Mutating a nanobody against a ribonuclease P protein

The target is the ribonuclease P protein component from Patescibacteria bacterium.

Target sequence: MLPQENRLRQDRDFKRVHRQGRFAGFGFLSLKKVPNQLPDSRLAFLVGLKVSKKAVLRNQVKRRLREATRKHLRELKSGFDVVVFVRPEIAEKSYQDIEECLMRLFAKAQLIKSNNGEKSENY

Starting nanobody, numbered sequentially rather than by an antibody scheme: QVQLQESGGGLVQAGGSLRLSCAASERLDESLVVGWFRQGPGKEREFAAAIIGIGGITYYADSVKGRFTISRDNDKNTVYLQMNSLKPDDTAVYYCAAQDYIGYPPVGDPSEYDYWGQGTQVTVSS

Predicted complex (target, then binder):
Amino acid sequence: MLPQENRLRQDRDFKRVHRQGRFAGFGFLSLKKVPNQLPDSRLAFLVGLKVSKKAVLRNQVKRRLREATRKHLRELKSGFDVVVFVRPEIAEKSYQDIEECLMRLFAKAQLIKSNNGEKSENY
Amino acid sequence: QVQLQESGGGLVQAGGSLRLSCAASERLDESLVVGWFRQGPGKEREFAAAIIGIGGITYYADSVKGRFTISRDNDKNTVYLQMNSLKPDDTAVYYCAAQDYIGYPPVGDPSEYDYWGQGTQVTVSS
């Protein structure tokens, strides 16, 4: 489970991501992101009916995405609201495939902390 | 497969109100867009209103803006269309439809909707 401070939940924040978010895609995942004015990044994961008609399977995919994100939270930039979308082929992917694709997506979306920026600022 | 069932249609005098309901056979989660379309006599099917589950974001066609209100009750798996100040031109078969929200799709394009109800007739007399 993601920590509470990393969960995107309020309608007004989803509206802002919808209207102003910048898109990135990689493999069977995509996202929209928008800067927030908070110390933490917040995420939501949407798994549609085309992935599976069975809610149990859709919730399993959501749990895998949340767990992969939680595992790598320290590597993610703060200060963004992010909504992650999935393509139907995610239903046939292993946890490792999902984790790898998600981290590649975050890197493409410039959501991964930079060694230069992060280390330089901390000194 | 999602099955949609409309109800609440009927005959009403101009200036009157109706509330349409769209009940889903499965839980309507935040990943869905639910839309209402209508087809009047001799006309093509046209967009009326839509609601995106996540954030509760709504859209309206110009012809109904200010008169119709779309809303969603997640506990009842139902989307409502409150229609006020009805005009004879609002006479149509009203269809409920659903699609997955993927951050982009045009909510007013009927070709993007995968699941459709059978329709409910609304007739507005002068």

All structures and binding outcomes here are computed predictions, with no measurements behind them.

The first mutant combines Asp100Ser and Asp114Asn in CDR3, and is predicted to hold the target far more loosely than the starting design. In the starting design, the binder's Asp100 lies against target Gly48 and hydrogen-bonds to the backbone of Leu49 and Lys50, while its Asp114 forms a salt bridge with Lys50. The mutant cannot be placed reliably on the target. Removing negative charges beside a lysine is a plausible cause, though either mutation could be responsible.

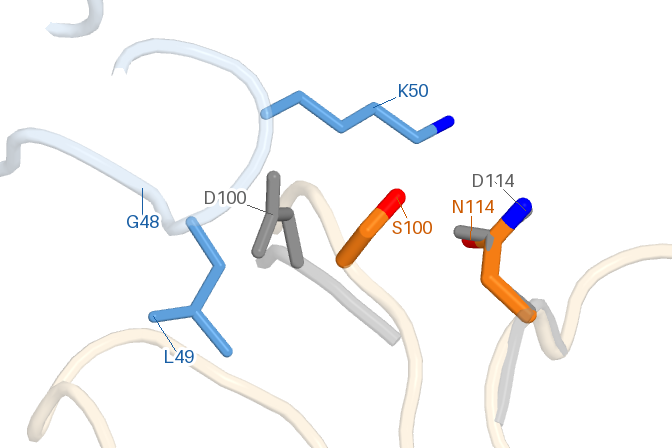
Asp100Ser and Asp114Asn on the earlier design's pose, with old side chains gray, new ones orange, and target Gly48, Leu49 and Lys50 blue. Only one of the repeated predictions is pictured each time, with dashes for its possible hydrogen bonds; the discussion ignores those that don't recur across predictions.

With Gly55Arg in CDR2 and Tyr101Trp in CDR3, the predicted grip is much looser than before. The binder's Tyr101 hydrogen-bonds to target His18 and packs against His18, Leu46 and Phe85, while its Gly55 only grazes Asp11, Phe14 and Lys15. Tryptophan lacks the tyrosine hydroxyl, and both replacements add bulk. Either may disturb the fit, but no dependable pose emerges to show which.

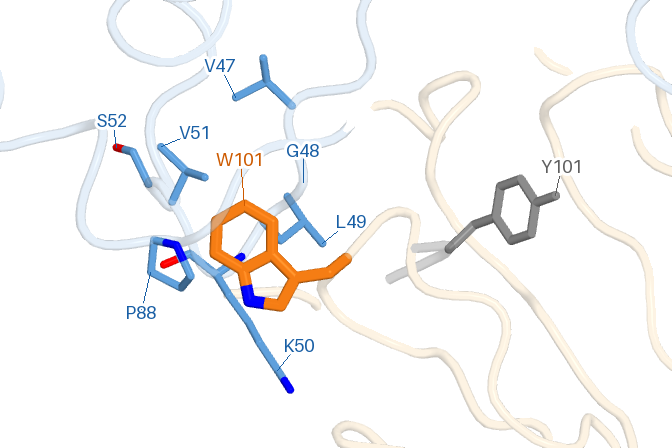
Tyr101Trp laid onto the earlier design's pose, with target residues Val47 to Ser52 and Pro88.

Pairing Ile54Ser in CDR2 with Ile102Leu in CDR3 brings a large loss in predicted binding, and the pose becomes uncertain. The binder's Ile54 normally rests on target Phe14 and Leu46, a greasy surface that a small polar serine would cover poorly. That looks the likelier cause, since the binder's Ile102 only brushes target Phe85, but the effects are not separated.

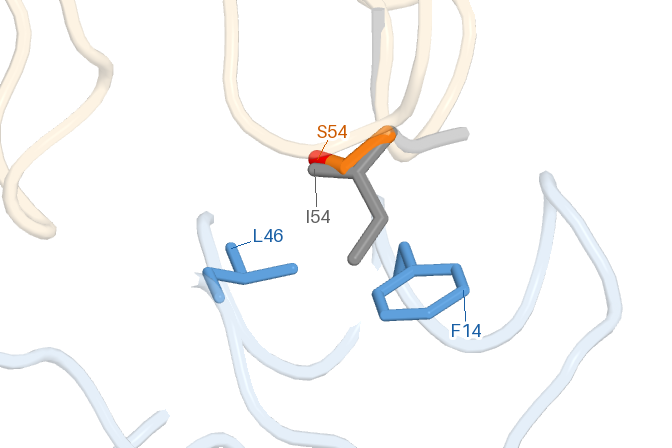
Ile54Ser with target Phe14 and Leu46.

After Gly56Phe in CDR2 and Gly103Thr in CDR3, the binder is expected to hold on more loosely than the starting design. Its Gly56 sits at the fringe of target Asp11 and Lys15, and its Gly103 makes a backbone hydrogen bond to target Lys32. Replacing glycines adds bulk and restricts how loops can bend, but without a trustworthy pose the loss cannot be assigned to either site.

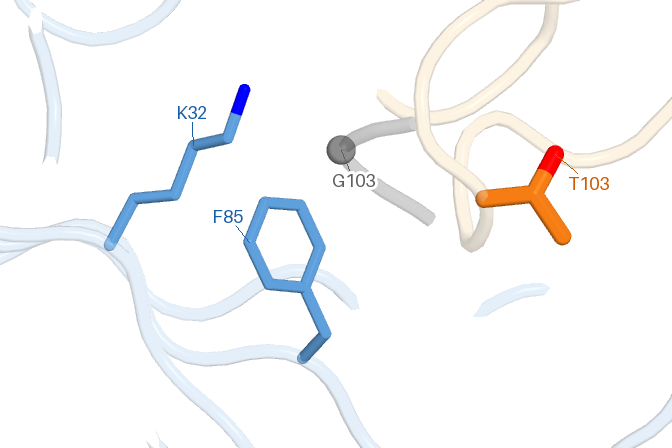
Gly103Thr laid onto the earlier design's pose, with target Lys32 and Phe85.

The Asp100Pro mutant's modelled grip is far looser than before, with no clear binding position. This single mutation shows that the binder's position 100 matters in its own right. Target Leu49 and Lys50 lie in a helix just after a loop, where exposed backbone NH groups often welcome a carboxylate. Proline has no side-chain acceptor to offer them and may also distort CDR3.

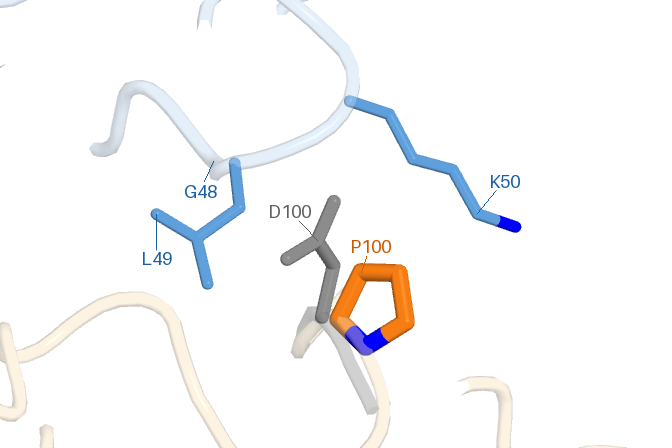
Asp100Pro laid onto the earlier design's pose, with target Gly48, Leu49 and Lys50.

Combining Asp29Ser in CDR1 with Asp100Lys gives a large predicted loss and no settled complex. The binder's Asp29 makes only glancing contact with target Val47, Arg58 and Lys62, whereas lysine at 100 puts a positive charge where the aspartate meets target Lys50. Both mutations make the binder less negative opposite basic residues, which probably works against it.

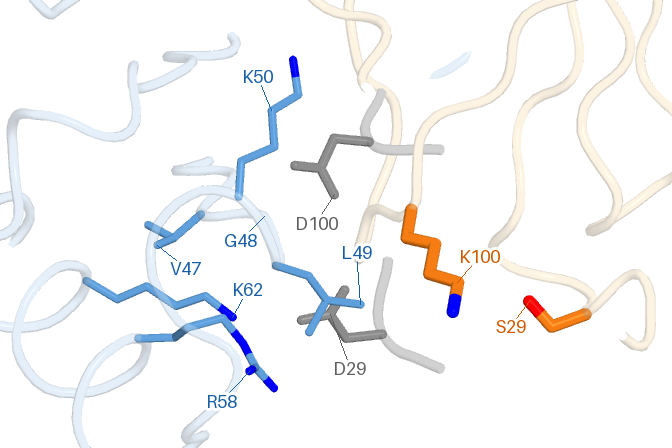
Asp100Lys and Asp29Ser with target Val47 to Lys50, Arg58 and Lys62.

After Leu32Tyr in CDR1 and Ile57Ser in CDR2, the binder is predicted to hold on far more loosely. Its Leu32 normally packs against target Leu49, and its Ile57 against Lys15 and His18 on a target helix. Tyrosine may be too large for the first site and serine too small for the second, although the mutant's placement is too uncertain to tell.

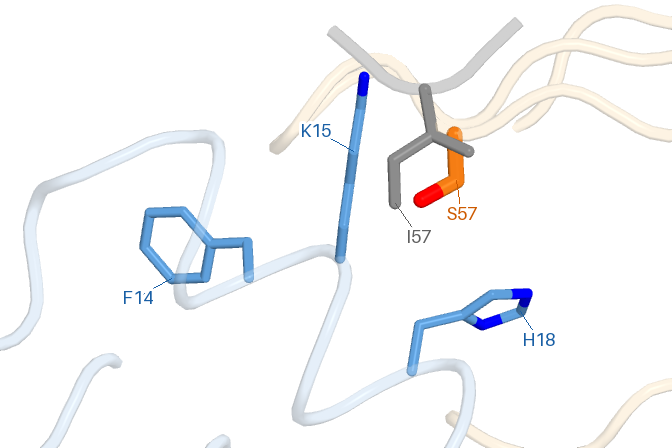
Ile57Ser with target Phe14, Lys15 and His18.

The mutant carrying Leu32Ala and Ile102Leu has a looser predicted grip than the starting design, and no convincing pose. Alanine would give up much of the surface that the binder's Leu32 presents to target Leu49. The leucine at 102, near target Phe85, also changes the side chain's branching, so it cannot be assumed harmless.

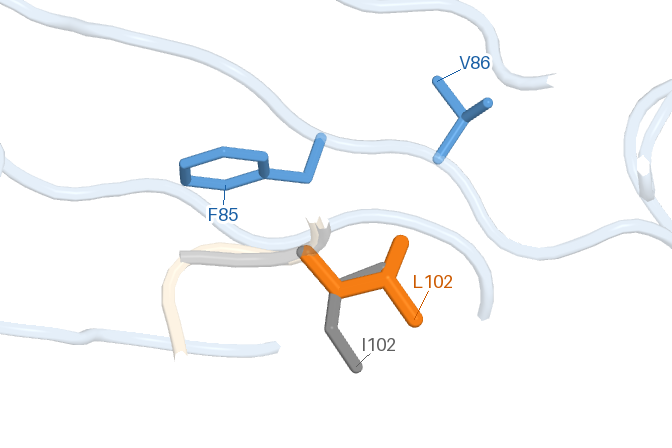
Ile102Leu with target Phe85 and Val86.

For Ile57Pro alone, the computed consequence is a large loss, with no reliable docking position. The binder's isoleucine covers target Lys15 and His18, and both the hydrocarbon stem of a lysine and the face of a histidine ring suit a nonpolar partner. Proline, like the earlier serine, has less reach, and it may also bend CDR2. The starting design remains the best design so far.

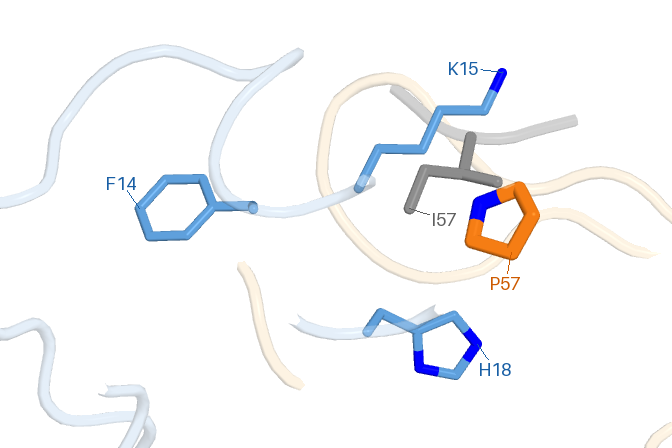
Ile57Pro with target Phe14, Lys15 and His18.

After Leu28Ile in CDR1 and Gly103Leu, the binder is predicted to hold on more tightly than the best design so far. Its residue 28 has no persistent target contact before or after. Leu103 trades the glycine's backbone hydrogen bond for packing against Phe23, Lys32 and Phe85 on the target's strands, a surface suited to a nonpolar side chain.

Elsewhere, the binder's Glu26 and framework Arg72 gain salt bridges to target Arg58 and Asp11, respectively. Its Tyr104 now leans on target Lys32, while its Tyr101 stops packing on His18. The gain may be spread across the interface, and neither mutation can take sole credit. Both are carried forward.

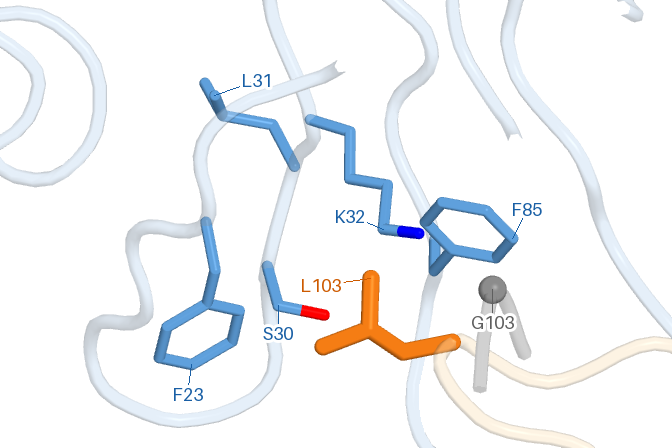
Gly103Leu with target Phe23, Ser30, Leu31, Lys32 and Phe85.

The Gly53Trp mutant's predicted grip is tighter than that of the best design so far. Neither glycine nor tryptophan at this CDR2 position stays in contact with the target, so direct contacts do not explain the result. The binder's Asp29 does gain a salt bridge to target Lys62, hinting that the tryptophan may influence how the loops sit. It is kept alongside Ile28 and Leu103.

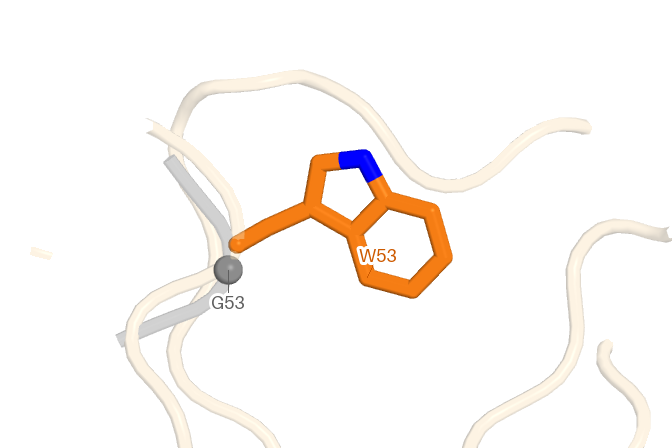
Gly53Trp, with no target residue close enough to be drawn.

Adding Gly55Tyr to that design causes a large loss in predicted binding and leaves the pose unresolved. The binder's Gly55 only skims target Asp11, Phe14 and Lys15, but light contact need not mean spare room. Together with the earlier arginine mutant, this suggests that the position lacks space for a large side chain or needs glycine's flexible backbone.

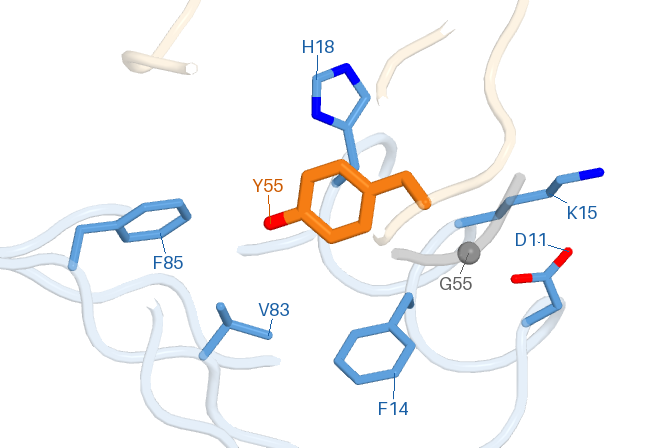
Gly55Tyr with target Asp11, Phe14, Lys15, His18, Val83 and Phe85.

After Ile54Tyr and Gly56Asp, the binder is expected to hold on far more loosely than the best design so far, and no credible pose is found. Tyrosine may overfill the space its Ile54 occupies against target Phe14 and Leu46. Aspartate at 56 could be repelled by target Asp11 or, like the earlier phenylalanine, strain the loop. Their shares of the loss are unknown.

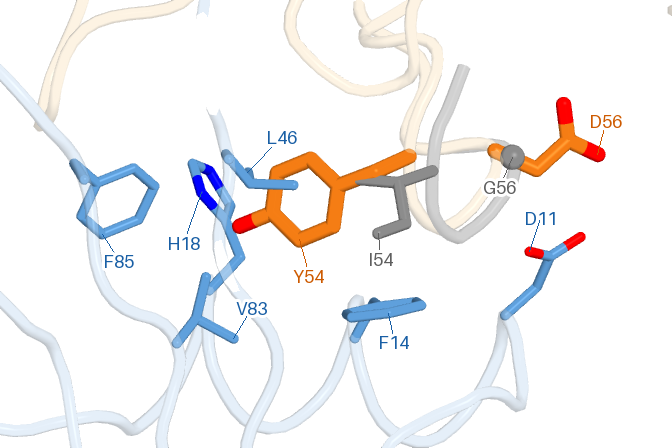
Ile54Tyr and Gly56Asp with target Asp11, Phe14, His18, Leu46, Val83 and Phe85.

The Asp100Gln mutant's computed grip is much looser than that of the best design so far. The binder's aspartate packs on target Gly48 and Leu49 and hydrogen-bonds to the backbone of Leu49 and Lys50. Glutamine packs on Gly48 and Lys50 instead and keeps only the hydrogen bond to Leu49, while the binder's Gln1 loses touch with target Lys53. Taken with serine, proline and lysine, this suggests that the site needs aspartate's negative charge and short reach.

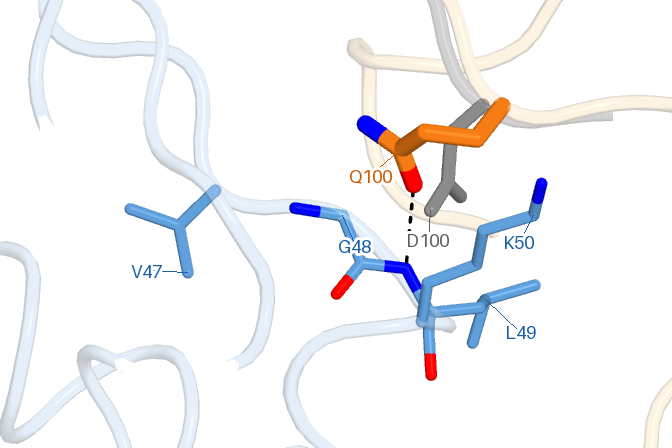
Asp100Gln with target Val47, Gly48, Leu49 and Lys50.

Leu32Asn together with Leu103Tyr produces a large predicted loss. The binder's polar Asn32 hardly reaches target Leu49, where leucine packs well. Its Tyr103 keeps the packing on target Phe23, Lys32 and Phe85 and adds a backbone hydrogen bond to Lys32. The contacts therefore point toward position 32, in line with the tyrosine and alanine mutants there, although none of them tests that position alone.

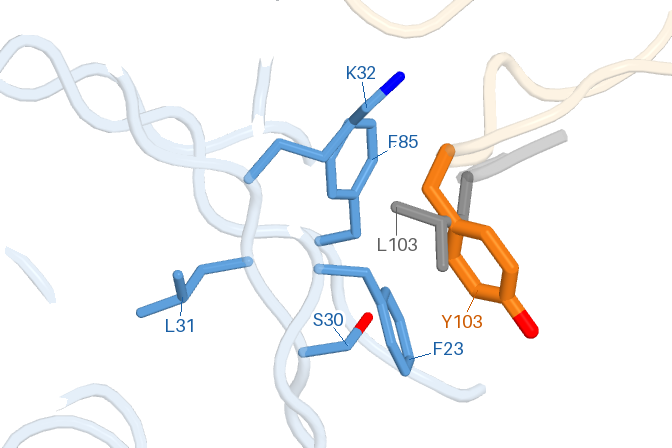
Leu103Tyr with target Phe23, Ser30, Leu31, Lys32 and Phe85.

After Leu103Gly and Gly108Pro, both in CDR3, the binder is predicted to hold on far more tightly than the best design so far. The restored Gly103 gives up leucine's packing and recovers its backbone hydrogen bond to target Lys32. The binder's Tyr104 shifts from target Lys32 to Phe23, and its Ile52 now packs on target His18. Position 108 has no lasting target contact as either residue, but proline may stiffen the loop in a useful shape. The mutations are not tested apart, and both are kept.

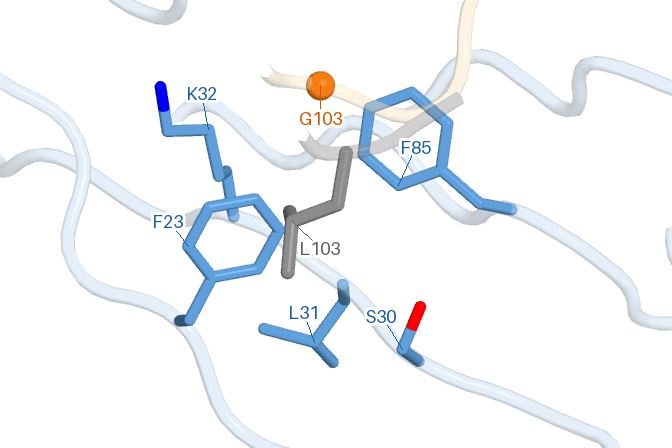
Leu103Gly with target Phe23, Ser30, Leu31, Lys32 and Phe85.

This last mutant is the best design overall, with a confidently modelled interface and far stronger predicted binding than the start. It differs from the start by Leu28Ile, Gly53Trp and Gly108Pro, none of which makes steady contact with the target.

Final sequence: QVQLQESGGGLVQAGGSLRLSCAASERIDESLVVGWFRQGPGKEREFAAAIIWIGGITYYADSVKGRFTISRDNDKNTVYLQMNSLKPDDTAVYYCAAQDYIGYPPVPDPSEYDYWGQGTQVTVSS

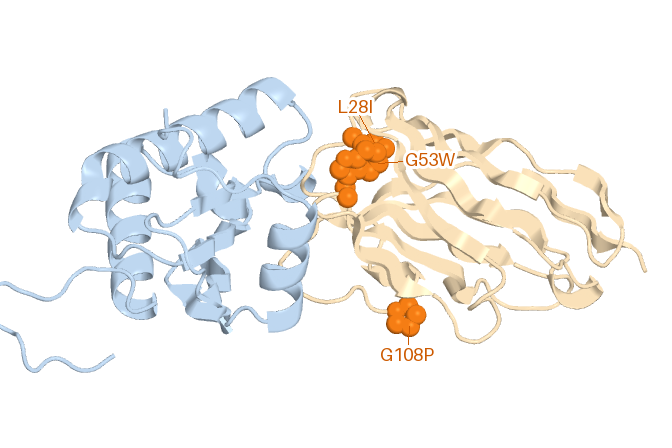
The final complex, with the target pale blue, the binder pale orange and side chains that differ from the start as orange spheres.

Against this target, the predictions favor an aspartate at binder position 100 to meet the backbone of target Leu49 and Lys50. They favor medium-sized nonpolar side chains nearby: binder Leu32 on target Leu49, Ile54 on Phe14 and Leu46, and Ile57 on Lys15 and His18, though the evidence for 32 and 54 comes only from paired mutations. Target His18 is a hub, hydrogen-bonding with the binder's Tyr59 and Tyr101, and Tyr101 also covers target Leu46 and Phe85. Complementary charges complete the model, with binder Asp29 paired to target Arg58 and Lys62, Glu30 to Lys62, and Arg72 to Asp11. At binder position 103, glycine appears in the best design, although leucine is also accommodated.

The predictions argue against replacing the binder's Asp100, putting bulk at Gly55 or proline at 57, and, less directly, altering Gly56 or the size and polarity of the nonpolar contact residues. They favor preserving those contacts and seeking gains at loop positions off the interface, such as 53 and possibly 108, which may help present them to the target.